Interviewer: What is the starting design, and how does it sit on its target?

The target, a YheU family protein from a Gammaproteobacteria bacterium: MSEKNTDTPPNNLIIPYTSLSDLALTGIIDEYISRDSSFQDGTLQVKRERVLQGLKNNDLLINYSVREQSTNIRTRLEMSEHL

The starting nanobody, numbered sequentially along its chain: QVQLVESGGGSVQAGGSLRLSCAASGNTHEIFLLGWFRQAPGKEREGVAALIVAIGYTYYADSVKGRFTVSLDNAKNTVYLQMNSLKPEDTALYYCAATVPAPRSGLLRPSNYAYWGQGTQVTVSA

Modelled complex:
């Protein structure tokens, strides 16, 4: 019950997209597009613009997961629903 | 096109302190992750500490937690490694490293880093 390896607090760190270089930002966006089947239509450029607009209007956030030691993109709704 | 130059290595007695510096030049605004690695004779290169530039998040190998501190001076494009309570086991060639793309996973994996300095020797005598 008190085993150390079974307690995992939420460890999400928001990375402001404005703090990233264009190269790093594009790489993160492209990875998100490649893994998310909701992007089934359109060209890569159209998909990039949709994601970038989501970041600009705060519908999407760039997150660093401390537990997974990786970056990801999450919706604001996903991030705000944790309690 | 990032160049990294380490300095500050030397010899100290066990229990002593050293501060390593790593000056970054070139396209430094593109750096996502900065790291310190070390390699002792006859051993594999291992990660020591890392820093995510955009948010200042730091991560340490278990063997150095509480003794080493990584920090960044953005104005000078210089990352530091403050090493306190040094042990003979800390003797190694210390490398600064950087990468531009966010790594898929793992902050202390050498294969995630694209740019490397030449290294600076740290020797800790008993």
């Amino acid at each position: 019950m008190s085993e150390k390896n079974t307690d995992t607090p939420p460890n999400n760190l928001i990375i402001p997209y404005t703090s990233l270089s264009d190269l790093a930002l594009t790489g993160i966006i492209d990875e998100y597009i490649s893994r998310d089947s909701s992007f089934q239509d359109g060209t890569l450029q159209v998909k990039r613009e949709r994601v970038l607009q989501g970041l600009k209007n705060n519908d999407l956030l760039i997150n660093y997961s401390v537990r997974e030691q990786s970056t990801n993109i999450r919706t604001r709704l996903e991030m705000s629903e944790h309690l | 096109q990032v160049q990294l130059v380490e300095s500050g290595g030397g010899s100290v007695q066990a229990g002593g302190s050293l501060r390593l510096s790593c000056a970054a030049s070139g396209n430094t605004h593109e750096i996502f992750l900065l790291g310190w690695f070390r390699q002792a004779p006859g051993k594999e290169r291992e990660g020591v500490a890392a820093l995510i530039v955009a948010i200042g998040y730091t991560y340490y190998a278990d063997s150095v937690k509480g003794r080493f501190t990584v920090s960044l001076d953005n104005a000078k494009n210089t990352v530091y490694l403050q090493m306190n309570s040094l042990k003979p086991e800390d003797t190694a060639l210390y490398y600064c490293a950087a990468t531009v793309p966010a790594p898929r996973s793992g902050l202390l994996r050498p294969s995630n880093y694209a740019y490397w300095g030449q290294g600076t020797q740290v020797t800790v005598s008993a």

Designer: Every structure and effect on binding here is a computational prediction, with nothing measured. In CDR1, the binder's E30 rests against the target's S21, and F32 against I15, L20 and T71. In CDR2, I52, I55 and Y57 together cover the target's L13, I15, Y64 and V66, while Y59 hydrogen-bonds to Q69.

From CDR3, V100 and A102 meet the target's helical L23 and I28, and R104 forms a salt bridge with E31. The binder's S105 and G106 hydrogen-bond to the target backbone at E68 and Q69, and L107 leans on Y64. This design is our initial template, the running best against which each candidate is compared.

Interviewer: What does H29L do in CDR1?

Designer: It underperforms in silico. Histidine only grazes the target's S21, yet with leucine the model cannot place the binder reliably. So faint a contact doesn't explain the loss.

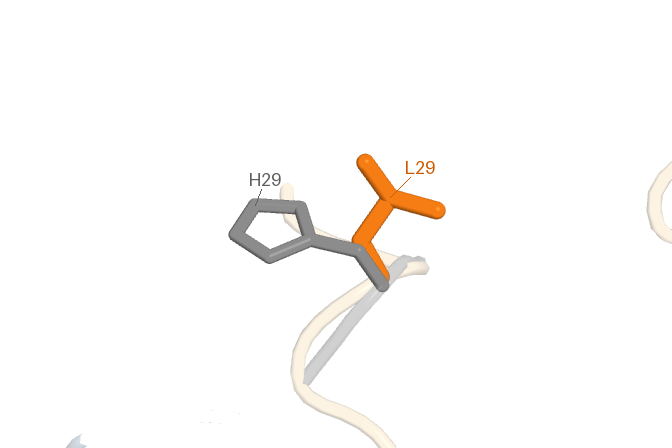
H29L, with no target residue near enough to draw; close-ups show the old side chain in gray, the new in orange and target residues in blue. Here and below, any dashes link polar atoms that lie close in one sampled model; the text goes by what most predictions agree on, which may be fewer bonds.

Interviewer: And I52L, in CDR2?

Designer: That candidate is less likely to bind, by the model. Isoleucine lies against the target's Y64, and with leucine the pose becomes uncertain. Both are hydrophobic and equal in size, so the shifted branch may matter in this template.

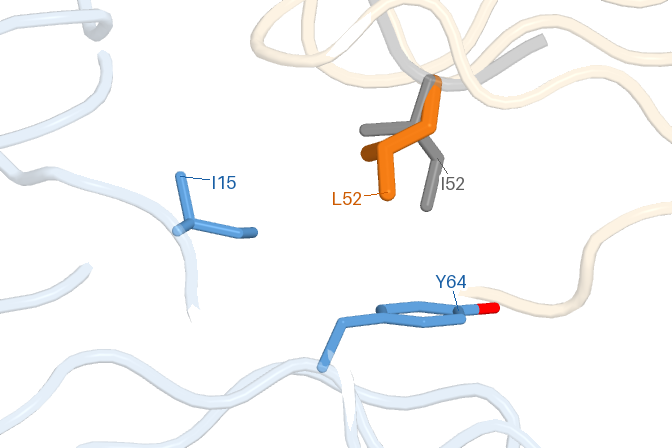
I52L with the target's I15 and Y64.

Interviewer: How does I55R fare?

Designer: It underperforms badly in silico. Isoleucine covers the target's L13 and I15, whereas arginine yields no dependable pose. A long, charged side chain probably suits that nonpolar patch poorly.

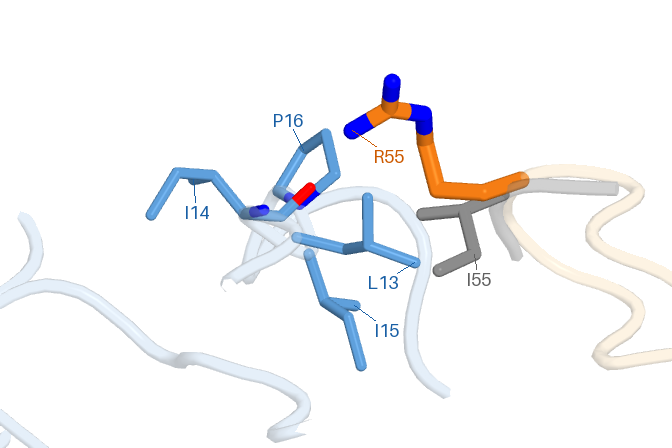
I55R laid onto the template's pose, with target residues L13 through P16.

Interviewer: What about its neighbor, with A54W?

Designer: By the model, binding is far less likely. Alanine just brushes the target's I15, S19 and L20, and tryptophan leaves the arrangement unresolved. What looks like spare room may be too tight for such a large ring.

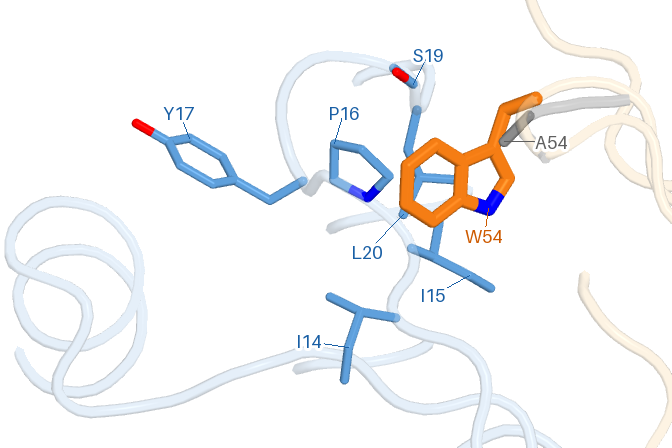
A54W laid onto the template's pose, near the target's I15, S19 and L20.

Interviewer: What happens with G106R in CDR3?

Designer: It falls far below the template in silico. Glycine makes a backbone-to-backbone hydrogen bond with the target's Q69, and the arginine candidate has no trustworthy placement. That close approach may need glycine's tiny size or its backbone freedom.

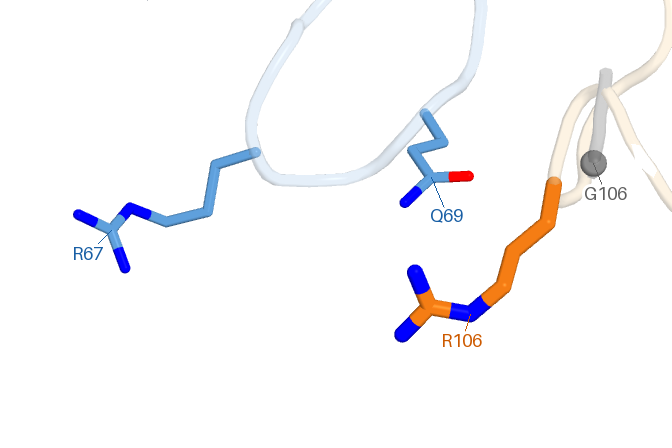
G106R with the target's R67 and Q69.

Interviewer: And exchanging aromatics in CDR2, with Y57W?

Designer: The model rates it less likely to bind. Tyrosine nestles against the target's L13, Y64 and V66, but tryptophan gives no clear fit. I infer that ring size or the hydroxyl matters, beyond simply being aromatic.

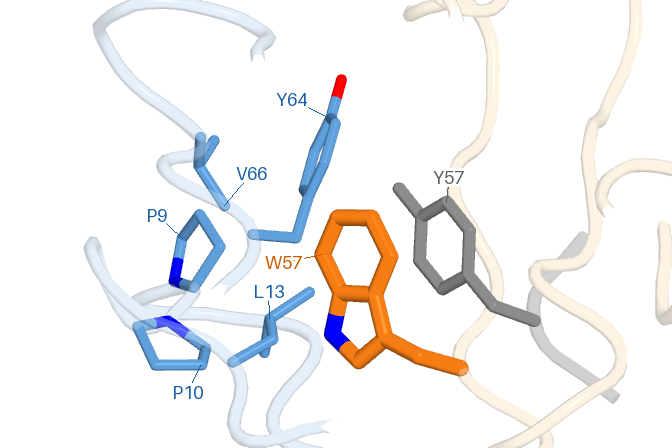
Y57W near the target's L13, Y64 and V66.

Interviewer: How about I55V?

Designer: It underperforms by a wide margin in silico. Valine is just one carbon smaller, yet the pose that sets isoleucine against the target's L13 and I15 is no longer credible. Taken with arginine, this suggests the site needs both nonpolar character and the right reach.

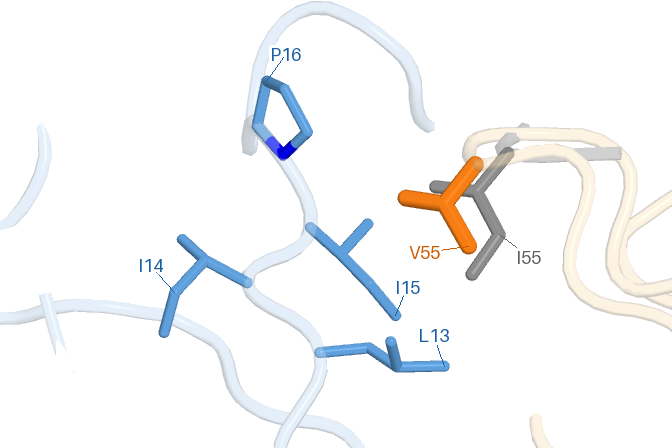
I55V with target residues L13 through P16.

Interviewer: What comes of V100L in CDR3?

Designer: It is far more likely to bind, by the model, and becomes the template. Valine and leucine both contact the target's L23. With the partner unchanged, the gain plausibly comes from leucine reaching farther and fitting more snugly against the helix.

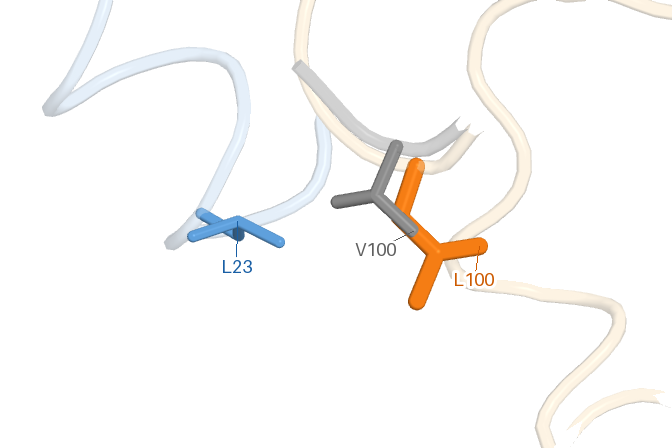
V100L with the target's L23.

Interviewer: With that template, what does F32W do in CDR1?

Designer: In silico, it underperforms severely. Phenylalanine sits against the target's L20 and T71 here, and with tryptophan the model settles on no convincing complex. The larger ring may crowd that space.

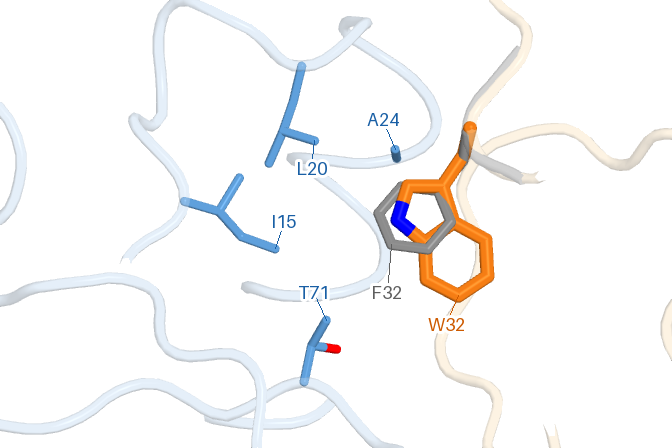
F32W laid onto the template's pose, with the target's I15, L20, A24 and T71.

Interviewer: And I55E?

Designer: Binding becomes much less likely, by the model. Isoleucine's contact with the target's L13 and I15 gives way to an uncertain pose. Either charge fares poorly here, as does shortening, which points to a closely fitted hydrophobic site.

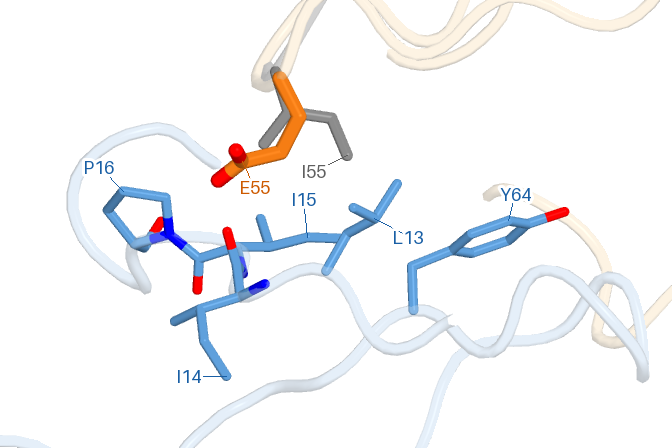
I55E laid onto the template's pose, near the target's L13, I15 and Y64.

Interviewer: What is the result of P101V, in CDR3?

Designer: It outperforms the template in silico and takes its place, keeping V100L. Valine contacts the target's L23 as proline does, although the binder's Y59 loses its hydrogen bond to Q69. Removing proline's backbone constraint may let the loop settle better, but the contacts alone don't show why.

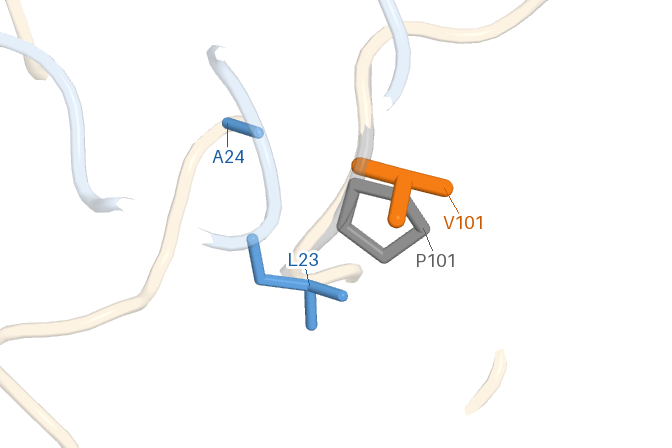
P101V with the target's L23 and A24.

Interviewer: How does I52K compare?

Designer: The model finds it far less likely to bind. Isoleucine offers a nonpolar surface to the target's Y64, while lysine leaves the binder's position in doubt. Burying a charge beside that ring is probably costly.

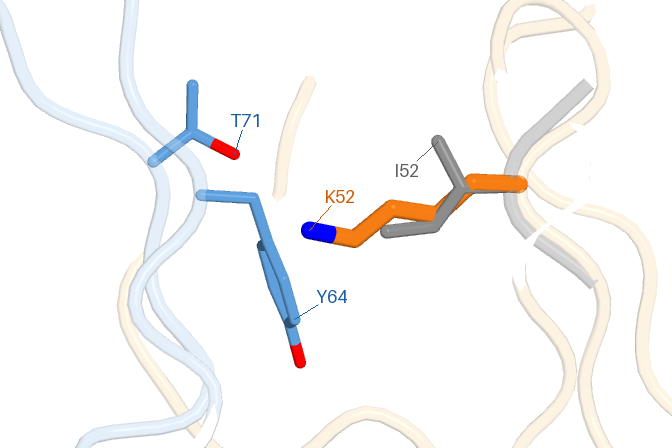
I52K laid onto the template's pose, with the target's Y64 and T71.

Interviewer: And S105T in CDR3?

Designer: It performs about the same in silico, so the template keeps serine. Both residues carry a hydroxyl, and both hydrogen-bond to the backbone of the target's E68. The binder's Y59 regains its bond to Q69, with no evident benefit.

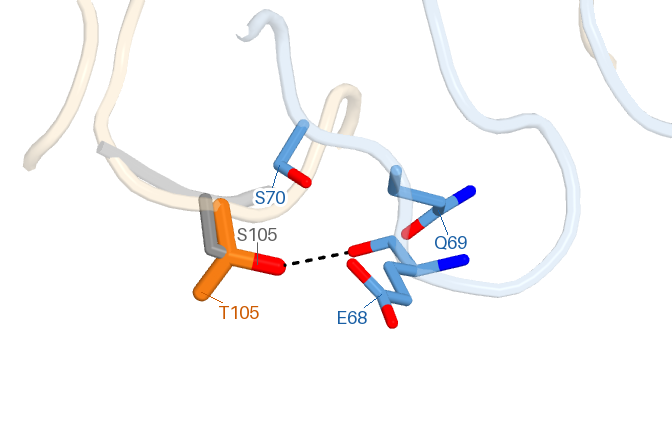
S105T with the target's E68, Q69 and S70.

Interviewer: What does I52L do now that the template carries V100L/P101V?

Designer: This time it is about as likely to bind, by the model, and isoleucine stays. Leucine retains the contact with the target's Y64 and adds I15, while the binder's A54 comes against S19. Perhaps the altered CDR3 steadies the complex enough to tolerate a shape that underperforms in the starting design.

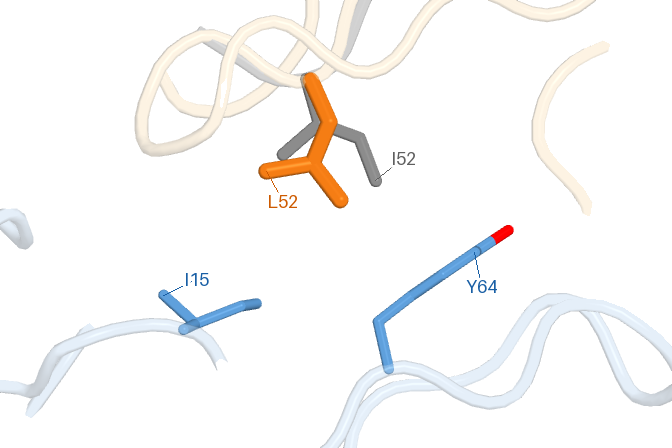
I52L in the V100L/P101V template, with the target's I15 and Y64.

Interviewer: What about V101M?

Designer: In silico it is roughly level with the template, which keeps valine. Methionine also lies against the target's L23, and the binder's Y59 bond to Q69 reappears. The position seems to accept different nonpolar shapes, without rewarding extra length.

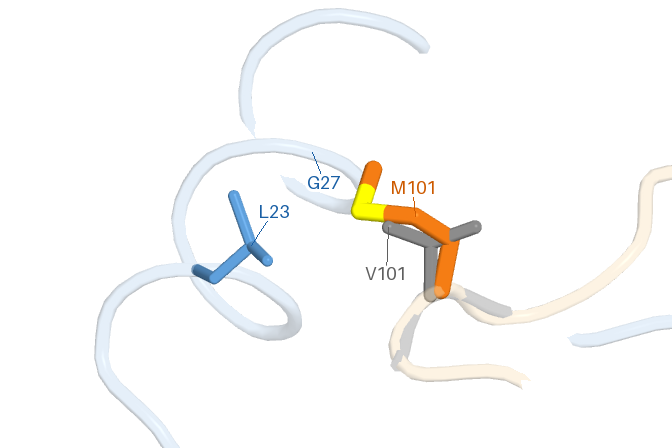
V101M with the target's L23 and G27.

Interviewer: And L100I?

Designer: That substitution makes binding less likely, by the model, so leucine remains. Isoleucine still touches the target's L23. Like valine, though, it branches right beside the backbone, so leucine's more distant branch may be what suits this site.

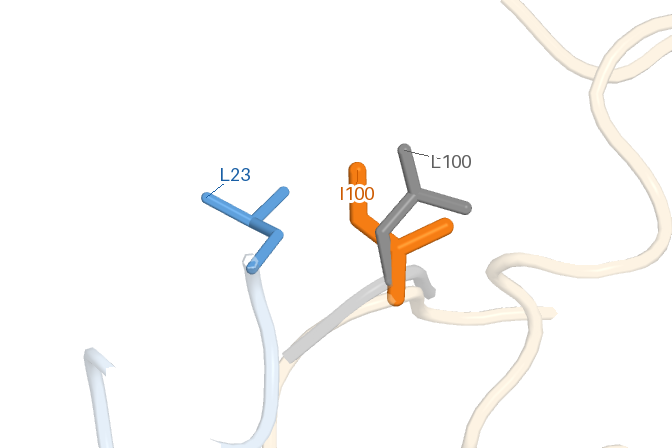
L100I with the target's L23.

Interviewer: How does L107Q turn out, in CDR3?

Designer: It underperforms in silico and isn't kept. Glutamine preserves leucine's contact with the target's Y64, adds a hydrogen bond to it, and makes another involving backbone with Q69. The binder's Y59 also bonds to Q69 again, but S105 loses its bond to the E68 backbone. The new polar contacts apparently fail to repay that loss, or the cost of taking glutamine out of water.

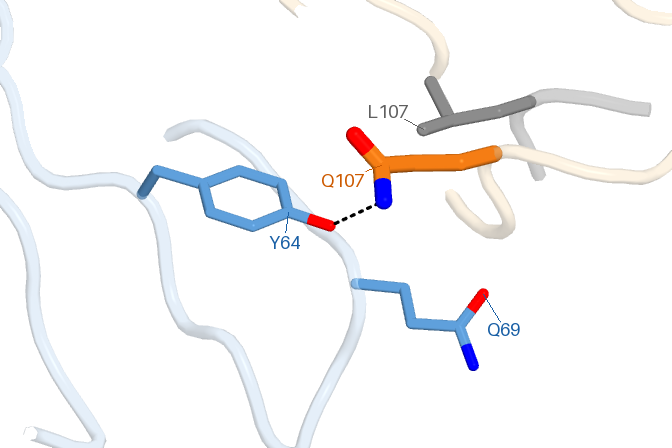
L107Q with the target's Y64 and Q69.

Interviewer: Which design comes out best overall?

Designer: V100L/P101V, which has a confidently predicted interface and is far more likely to bind than the start, by the model.

Its sequence: QVQLVESGGGSVQAGGSLRLSCAASGNTHEIFLLGWFRQAPGKEREGVAALIVAIGYTYYADSVKGRFTVSLDNAKNTVYLQMNSLKPEDTALYYCAATLVAPRSGLLRPSNYAYWGQGTQVTVSA

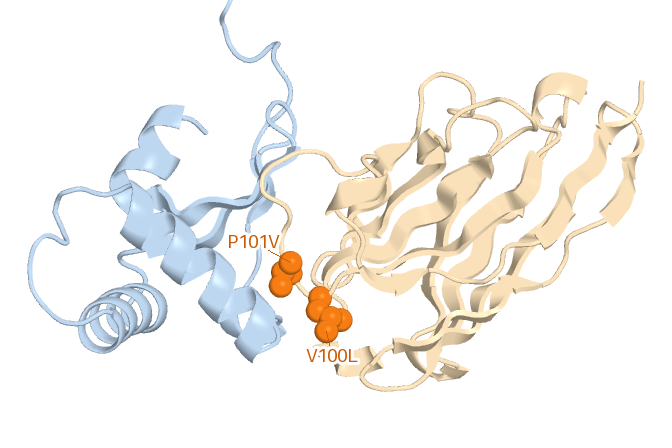
The whole final complex, with the target pale blue, the binder pale orange and the side chains at V100L/P101V as orange spheres.

Interviewer: So what does this target want from a binder?

Designer: The predictions favor closely fitted nonpolar side chains. Against the target's helical L23, they prefer leucine at binder position 100 and valine or methionine at 101. Across the target's L13, I15, L20, Y64 and V66, they favor keeping the binder's F32, I55, Y57 and L107, with isoleucine at 52, or leucine once V100L/P101V is present.

For polar contacts, they favor serine or threonine at 105 and glycine at 106, both bonding to the target's backbone. The binder's R104 keeps its salt bridge to E31, though no candidate tests its worth, while the Y59 hydrogen bond appears dispensable.

The predictions argue against charge at 52 or 55, shortening at 55, tryptophan at 32, 54 or 57, leucine at 29 and arginine at 106. At 107, they prefer a hydrophobic side chain even when a polar one offers extra hydrogen bonds.